An isoleucine sat at the heart of this site, on a helix where greasy side chains mingled with charged ones. The target was the BACK domain-containing protein of Protopolystoma xenopodis, possibly a single domain of it, and the binder was a 65-residue minibinder.

Target sequence: MEQDEDFLTLSADQLQQLVSSDKLCVSEEQVLDAVLRWLRHDPVGRQAEAPRLCSRVRFALLPRDCLLHLSRSEEFLTEQPWCKDFLIEALTYHLLPWEERRRIGSDRVKPRAPVGRPKLKK

Starting design: PSESEEESAELALRKELLEILKIFLKEYEKSGSPSFPFFGGKNAEFNVETFKAKLDEIEEELNKA

Predicted starting complex, target first:
């Protein structure tokens, strides 16, 4: 992951395209980290892009302990205040019964590609 | 951990999620917002009053476990 510092030179449009992909084979925690690191690399020049980039993080897919940490972090909520709505969505999603969860037709709850490919047996 | 310990930890975790959500709802009430956005605001039925009822349902279900 140290070699991923090249992503810090991407434009906002390029990063948005990358992190929007259903084919991105990384954890959602890694997606959030990448977005935050990108924003923090040039906070003065990149802050205006934060709402649209943070909206591409699928907060409902974050581990629940990660959601708790972020929700309790005054630093995160001050830095990325638009993410509070995304946290509310994710917290609610994890508390809903299956019948209600399955009715949510949003890309924001859509799983990404699984990590690694299963081997095909012939 | 045992299956019983995992169930107890899961319940505690869900209760922590619910407590945070209640705090966020109170902040919305203080702001005077008539609606609470949910997945891009597609569900008007999740206004503040309706969402309070939903949280009560969720809490009731958690207390059944």
């Amino acid at each position: 992951m140290e070699q991923d510092e090249d992503f810090l030179t991407l434009s906002a449009d390029q990063l948005q395209q990358l992190v929007s992909s259903d084919k991105l084979c990384v954890s959602e925690e890694q997606v959030l980290d990448a977005v935050l690191r990108w924003l923090r690399h040039d906070p003065v020049g990149r802050q205006a892009e934060a709402p649209r980039l943070c909206s591409r993080v699928r907060f409902a897919l974050l581990p629940r302990d990660c959601l708790l940490h972020l929700s309790r972090s005054e630093e995160f909520l001050t830095e990325q205040p638009w993410c509070k709505d995304f946290l509310i969505e994710a917290l609610t999603y994890h508390l809903l019964p299956w019948e209600e969860r399955r009715r949510i037709g949003s890309d924001r709850v859509k799983p990404r590609a699984p990590v690694g490919r299963p081997k095909l047996k012939k | 951990p045992s299956e019983s310990e995992e169930e107890s930890a899961e319940l505690a975790l869900r209760k922590e999620l619910l407590e945070i959500l209640k705090i966020f709802l109170k902040e919305y009430e203080k702001s005077g917002s008539p609606s609470f956005p949910f997945f891009g605001g597609k569900n008007a039925e999740f206004n503040v009053e309706t969402f309070k009822a939903k949280l009560d349902e969720i809490e009731e279900e958690l207390n059944k476990a």

All structures and binding outcomes here were computed, and none was measured. At the start, the binder's first helix lay across the target's Leu68, Ile88, Leu91 and Leu95, with a loop and a second helix alongside. Each variant was made from the current lead and compared with it. Mutations always refer to the binder.

## Variant 1: Both helices and the loop

In F24M+F39L+I58Y, the original Phe24 had touched the target's Ser71, Lys84, Leu87, Ile88 and Leu91, Phe39 its Glu89, Tyr93, Ile104 and Val109, and Ile58 its Leu95. Predicted binding was reduced. Met24 missed Leu91, Leu39 kept only Glu89 and lost the backbone hydrogen bond to it, and Tyr58 grazed Leu95. Thinner packing was the likely cost.

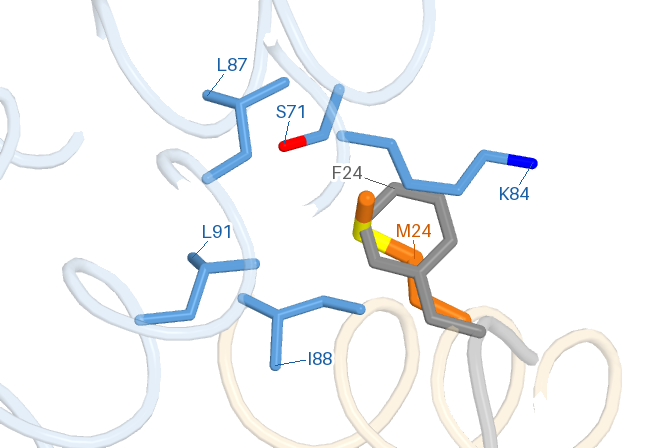
F24M beside target Ser71, Lys84, Leu87, Ile88 and Leu91, with the old side chain gray, the new one orange and target residues blue. The close-ups each come from a single predicted structure, whose polar contacts are dashed; some don't hold up in repeat predictions, and the text doesn't count them.

## Variant 2: Two leucines and a ring

L13D+L21V+F36Y replaced Leu13, which lay on target Arg64 and Leu68, Leu21, on Ile88, Leu91 and Thr92, and Phe36, on Ile88. The changes reduced predicted binding. Asp13 hardly reached Arg64, Val21 met Leu91 and Leu95, and Tyr36 moved to Asp85, Phe86 and Glu89. Uncovering Ile88 and Leu68 probably hurt.

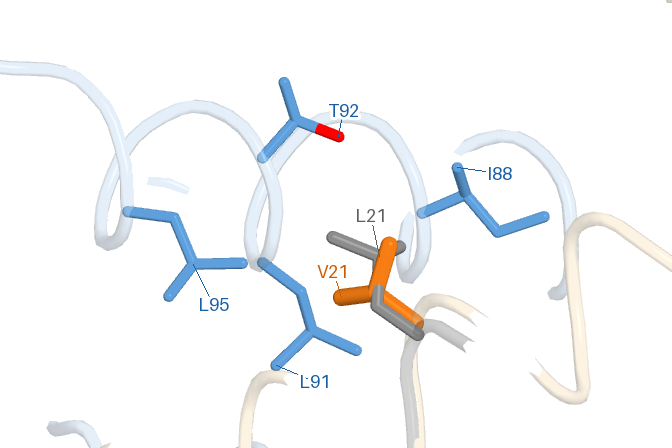
L21V near target Ile88, Leu91, Thr92 and Leu95.

## Variant 3: Positions 10, 21, 37 and 39

E10W+L21H+P37K+F39N altered Glu10, salt-bridged to target Arg64, the packed Leu21 and Phe39, and Pro37, which had no steady partner. Predicted binding was greatly reduced. The complex could not be modelled reliably, though polar groups at two hydrophobic contacts were a plausible cause.

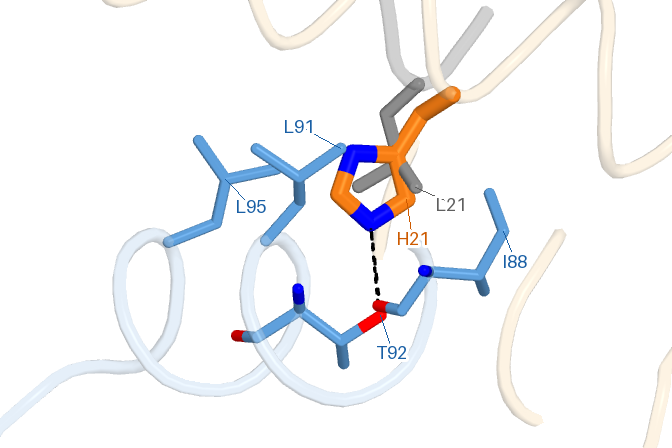
L21H with target Ile88, Leu91, Thr92 and Leu95.

## Variant 4: Exchanging charges for hydrocarbon

Before R14F+L21V+E27I+F36L, Arg14 lay on target Leu95 near the like-charged Arg64, Glu27 paired with Lys84, and Leu21 and Phe36 shared Ile88. The result was reduced predicted binding. Phe14 kept Leu95 and Val21 touched Ile88, Leu91 and Leu95, but Ile27 only brushed Lys84, as Leu36 did Ile88. The lost salt bridge and looser packing may have outweighed any relief from repulsion.

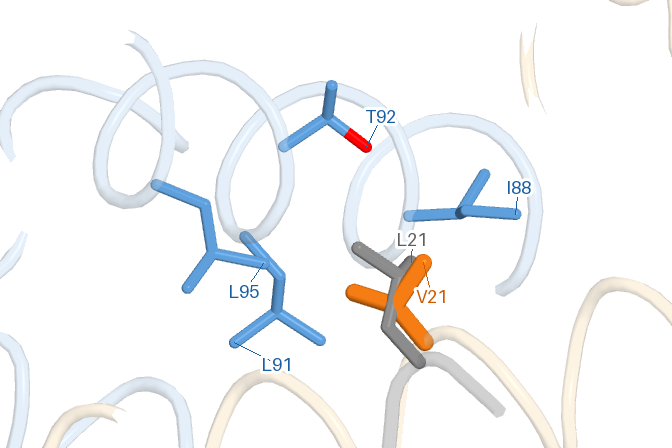
L21V among target Ile88, Leu91, Thr92 and Leu95.

## Variant 5: Four hydrophobic positions

L13I+L21Q+F24A+F51K changed Leu13, on target Arg64 and Leu68, Leu21 and Phe24, both on Ile88 and Leu91, and Phe51, on Thr92. Predicted binding was sharply reduced, and no dependable pose emerged. Glutamine and alanine presumably left too little hydrocarbon at the centre of the interface.

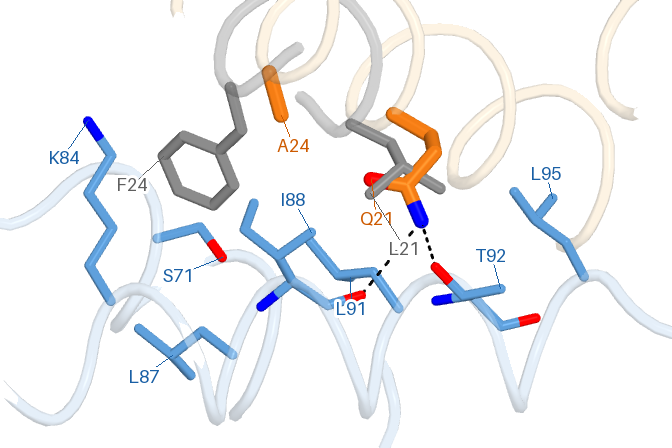
L21Q and F24A facing target Ser71, Lys84, Leu87, Ile88, Leu91, Thr92 and Leu95.

## Variant 6: Around the rim

L13I+S35L+P37A+F51L revisited Leu13, on target Arg64 and Leu68, and Phe51, on Thr92; Ser35 and Pro37 had no stable contacts. Predicted binding improved, and this became the current lead. Ile13 rested on Arg64, Leu51 kept Thr92, Ala37 skimmed Glu89 and Leu35 stayed free. These contacts did not explain the gain.

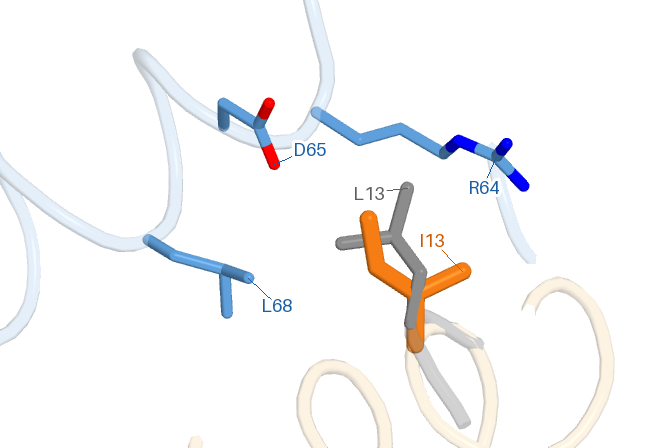
L13I next to target Arg64, Asp65 and Leu68.

## Variant 7: The paired loop phenylalanines

E16D+L35K+F38H+F39V changed Glu16, against target Leu68 and Arg72, the free Leu35, Phe38, on Ile88 and Glu89, and Phe39, which reached Tyr93, Ile104 and Val109. This combination reduced predicted binding. Asp16 preserved the salt bridge to Arg72, but His38 shifted to Asp85 and Phe86, and Val39 touched only Ile88 and Glu89. The loop also lost its backbone hydrogen bonds to Glu89 and Ser106, suggesting that the rings had helped seat it.

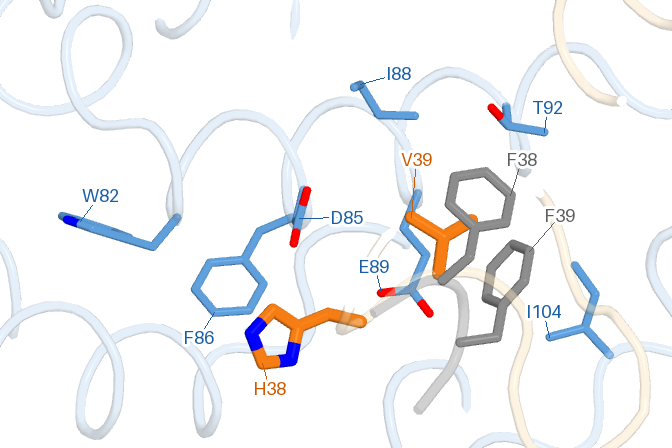
F39V and F38H near target Trp82, Asp85, Phe86, Ile88, Glu89, Thr92 and Ile104.

## Variant 8: Neighbours in the first helix

In I20Y+L21R+N43S, Ile20 had spanned target Leu68, Ser71, Arg72 and Leu91, Leu21 had covered Ile88, Leu91 and Thr92, and Asn43 had grazed Ile104. A large reduction in predicted binding followed. Tyr20 retained just Ser71 and Arg72, while Arg21 and Ser43 found no steady partner. A charge at position 21 probably suited the nonpolar surface poorly.

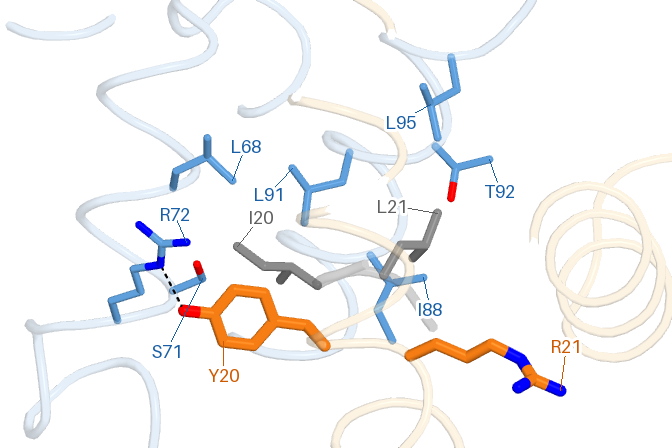
I20Y and L21R opposite target Leu68, Ser71, Arg72, Ile88, Leu91, Thr92 and Leu95.

## Variant 9: Over the target's leucines

L17M+I20V+G40D+E45W replaced Leu17, on target Arg64, Leu68, Leu91 and Leu95, and Ile20, which shared Leu68 and Leu91. Gly40 had skimmed Glu89, Ser106 and Arg108, and Glu45 was free. With predicted binding improved, the variant took over as the current lead. Met17 kept leucine's partners and added His94, Val20 touched only Leu91, and Asp40 and Trp45 made no lasting contact. Methionine's flexible reach may have helped, though it was never tested alone.

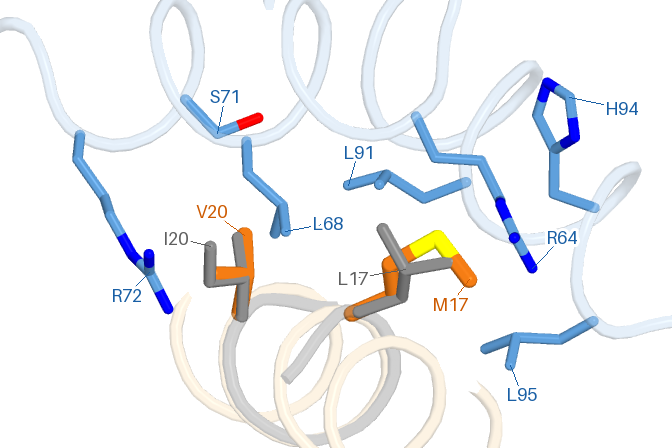
L17M and I20V against target Arg64, Leu68, Ser71, Arg72, Leu91, His94 and Leu95.

## Variant 10: Along the loop

Before F36N+K42D+N43A, Phe36 only brushed target Asp85, and Lys42 and Asn43 had no steady contacts. Predicted binding was improved, so these mutations joined the current lead. Asn36 hydrogen-bonded to Asp85, and the binder's Tyr28 gained a bond to that residue's backbone, while Asp42 and Ala43 remained free. An amide plausibly suited the carboxylate better than a phenyl ring had.

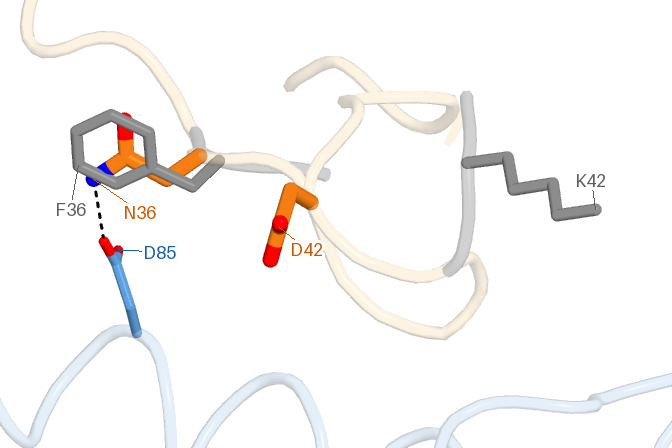
F36N and K42D, shown with target Asp85.

## Variant 11: A charge reversal and two rings

R14E+L21F+Y28F changed Arg14, on target Leu95 near Arg64 and Arg101, Leu21, on Ile88 and Leu91, and Tyr28, which lay on Lys84 and Ile88 and hydrogen-bonded to Asp85. Predicted binding was much reduced. Glu14 formed a salt bridge with Arg64 and Phe21 added Thr92 and Leu95, but Phe28 kept only Ile88. The binder's Met17 lost Leu91 and Leu95, perhaps displaced by the bulkier Phe21.

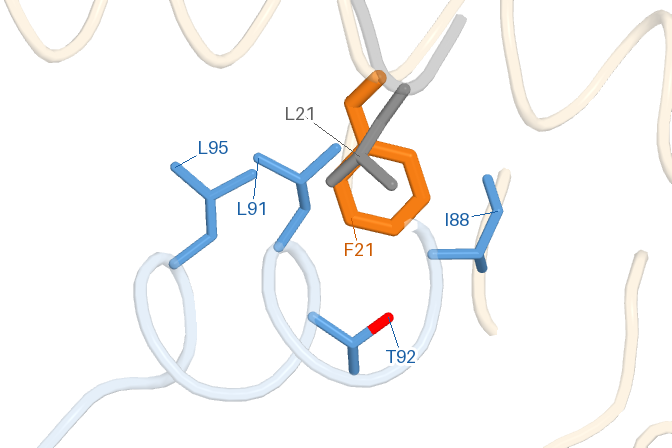
L21F over target Ile88, Leu91, Thr92 and Leu95.

## Variant 12: Tyr28 and the loop

Y28F+F38G+G41E+W45Y removed the hydroxyl of Tyr28, a partner of target Asp85, and the ring of Phe38, on Glu89 and Thr92; Gly41 and Trp45 were free. Here predicted binding was reduced. Phe28 still lay on Lys84 and Ile88 without bonding to Asp85, Gly38 made a backbone hydrogen bond to Glu89, and Tyr45 grazed Glu100. Either the missing hydroxyl or the missing ring could have been responsible.

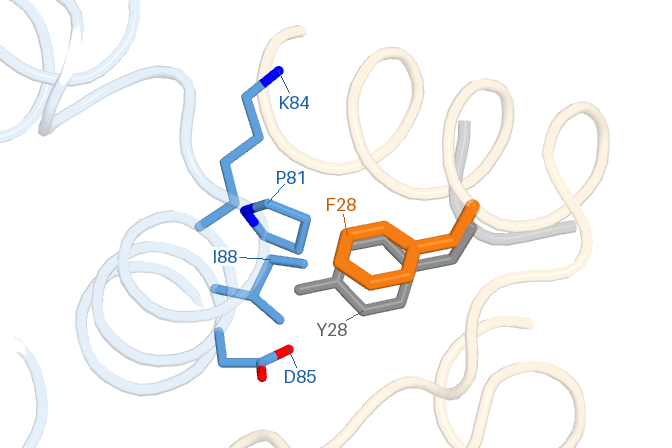
Y28F beside target Pro81, Lys84, Asp85 and Ile88.

## Variant 13: Down the first helix

E10I+V20A+F24Y altered Glu10, paired with target Arg64, Val20, on Leu91, and Phe24, among Ser71, Leu77, Lys84, Leu87 and Ile88. The mutations strongly reduced predicted binding. Ile10 lost the salt bridge and Ala20 scarcely reached Leu91. Tyr24 kept its neighbours and added Leu91 and a hydrogen bond to the Ser71 backbone, which apparently did not make up for the losses.

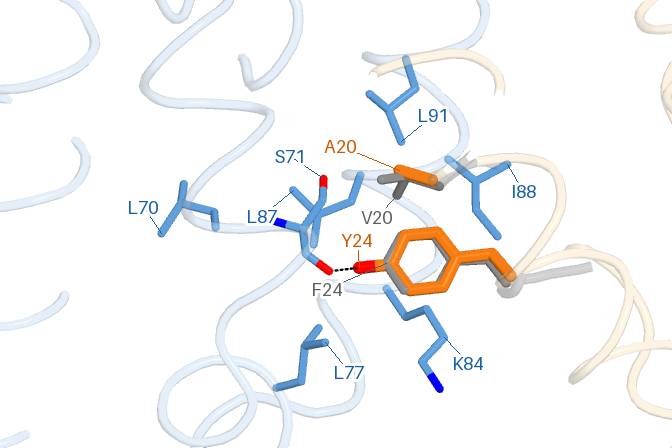
F24Y and V20A near target Leu70, Ser71, Leu77, Lys84, Leu87, Ile88 and Leu91.

## Variant 14: Polar substitutions

L18Y+F24Q+F38H+F39S replaced Leu18, on target Leu95, Phe24, in its pocket by Leu87, and Phe38 and Phe39, both on Glu89. Predicted binding was heavily reduced. The binder shifted: Tyr18 hardly met Leu95, Gln24 bonded to the Ser71 backbone but left Leu77, Lys84 and Leu87, and His38 and Ser39 drifted toward Trp82 and Phe86. Losing these aromatic anchors together probably unseated it.

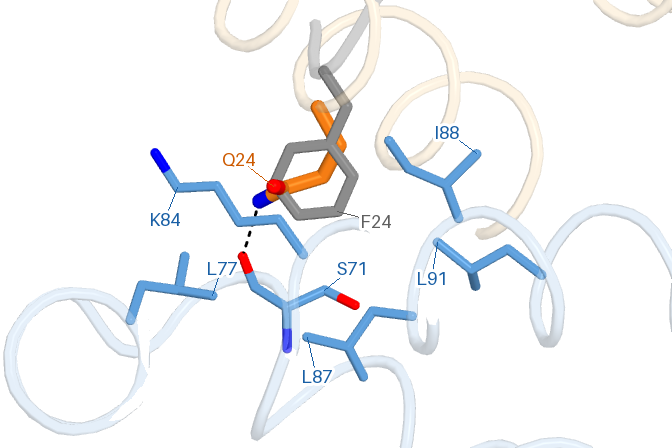
F24Q with target Ser71, Leu77, Lys84, Leu87, Ile88 and Leu91.

## Variant 15: Positions 20, 28, 30 and 38

In V20I+Y28F+K30A+F38A, Val20 had touched target Leu91, Tyr28 had bonded to Asp85, Lys30 had been free, and Phe38 had covered Glu89 and Thr92. Again predicted binding was greatly reduced. Ile20 met Ser71 instead, Phe28 touched Asp85 without hydrogen bonding, and Ala38 skimmed Glu89 and Arg108. The binder's Phe39 lost its backbone bond to Glu89, hinting at a loosened loop.

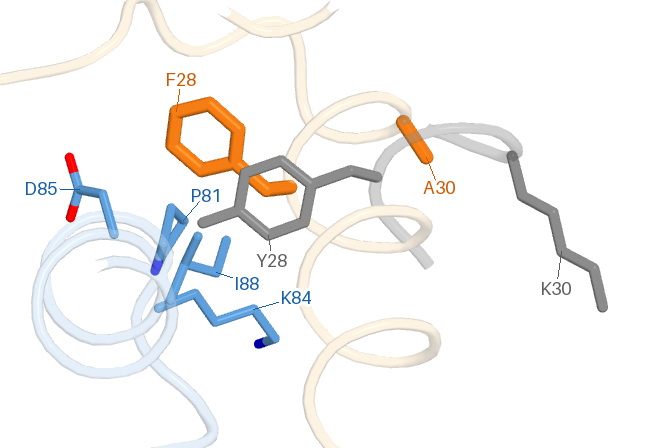
Y28F and K30A, shown with target Pro81, Lys84, Asp85 and Ile88.

## Variant 16: Two salt bridges and the pocket

E16R+F24Y+P34V+K54I changed Glu16 and Lys54, paired with target Arg72 and Glu100 respectively, the pocketed Phe24, and Pro34, which grazed Asp85. The reduction in predicted binding was large. Arg16 kept only Leu68, Ile54 merely rested on Glu100, and Val34 still grazed Asp85. Tyr24 again bonded to the Ser71 backbone but lost Leu77. The broken salt bridges probably contributed, as may the hydroxyl in a largely nonpolar pocket.

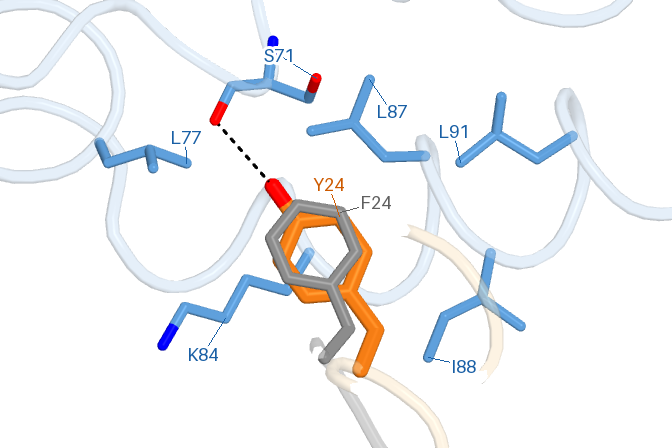
F24Y among target Ser71, Leu77, Lys84, Leu87, Ile88 and Leu91.

## Variant 17: Larger central side chains

R14T+V20L+L21F+L51N replaced Arg14, on target Leu95, Val20 and Leu21, both on Leu91, and Leu51, which brushed Ile88 and Thr92. Predicted binding was sharply reduced. Thr14 hardly reached Leu95, Leu20 moved to Leu68 and Ser71, Phe21 kept Ile88 and Leu91, and Asn51 met Thr92. The binder's Phe24 lost Leu77 and Tyr28 lost its bond to the Asp85 backbone, so the added bulk may have nudged the helix.

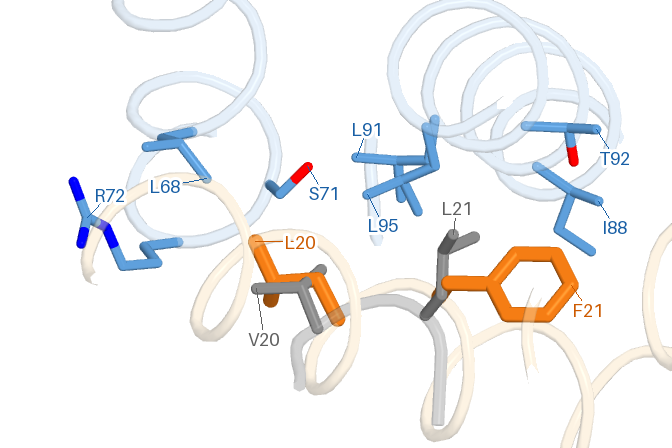
L21F and V20L facing target Leu68, Ser71, Arg72, Ile88, Leu91, Thr92 and Leu95.

## What the target wanted

The best design was variant 10, which also carried the mutations of variants 6 and 9. Its modelled interface was confident, and its predicted binding was greatly improved over the start.

Final design: PSESEEESAELAIRKEMLEVLKIFLKEYEKSGSPLNAFFDGDAAWFNVETLKAKLDEIEEELNKA

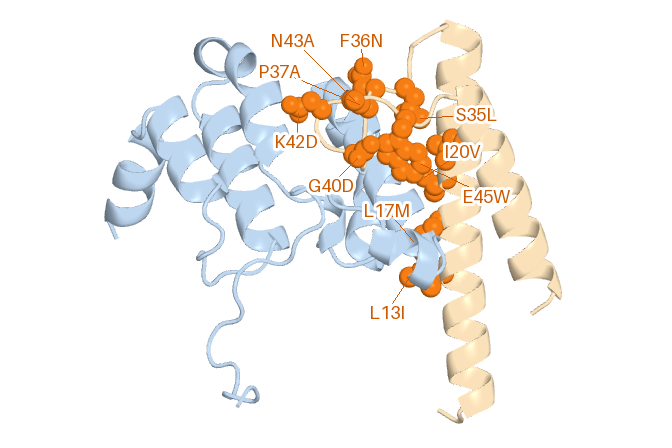
The final complex, with the target pale blue, the binder pale orange and side chains that differ from the start as orange spheres.

Because mutations always came in groups, preferences at single positions remained inferences. The predictions favored a closely fitted hydrophobic stripe on the binder: Met17 across the target's Leu68, Leu91, His94 and Leu95, a compact Val20 on Leu91, Leu21 on Ile88 and Leu91, and Phe24 in the pocket by Leu77 and Leu87. In the loop, they favored phenylalanines at 38 and 39, covering target Glu89, Thr92, Tyr93 and Ile104.

At the edges they favored polar partners, with the binder's Tyr28 and Asn36 hydrogen-bonded to target Asp85, and salt bridges from its Glu10, Glu16, Glu27 and Lys54 to Arg64, Arg72, Lys84 and Glu100 respectively. They argued against breaking those pairs, removing the Tyr28 hydroxyl, or placing smaller, bulkier or polar side chains at 21 and 24. Every variant that replaced Leu21, Phe24, Phe38 or Phe39 had reduced predicted binding, even when it gained new contacts.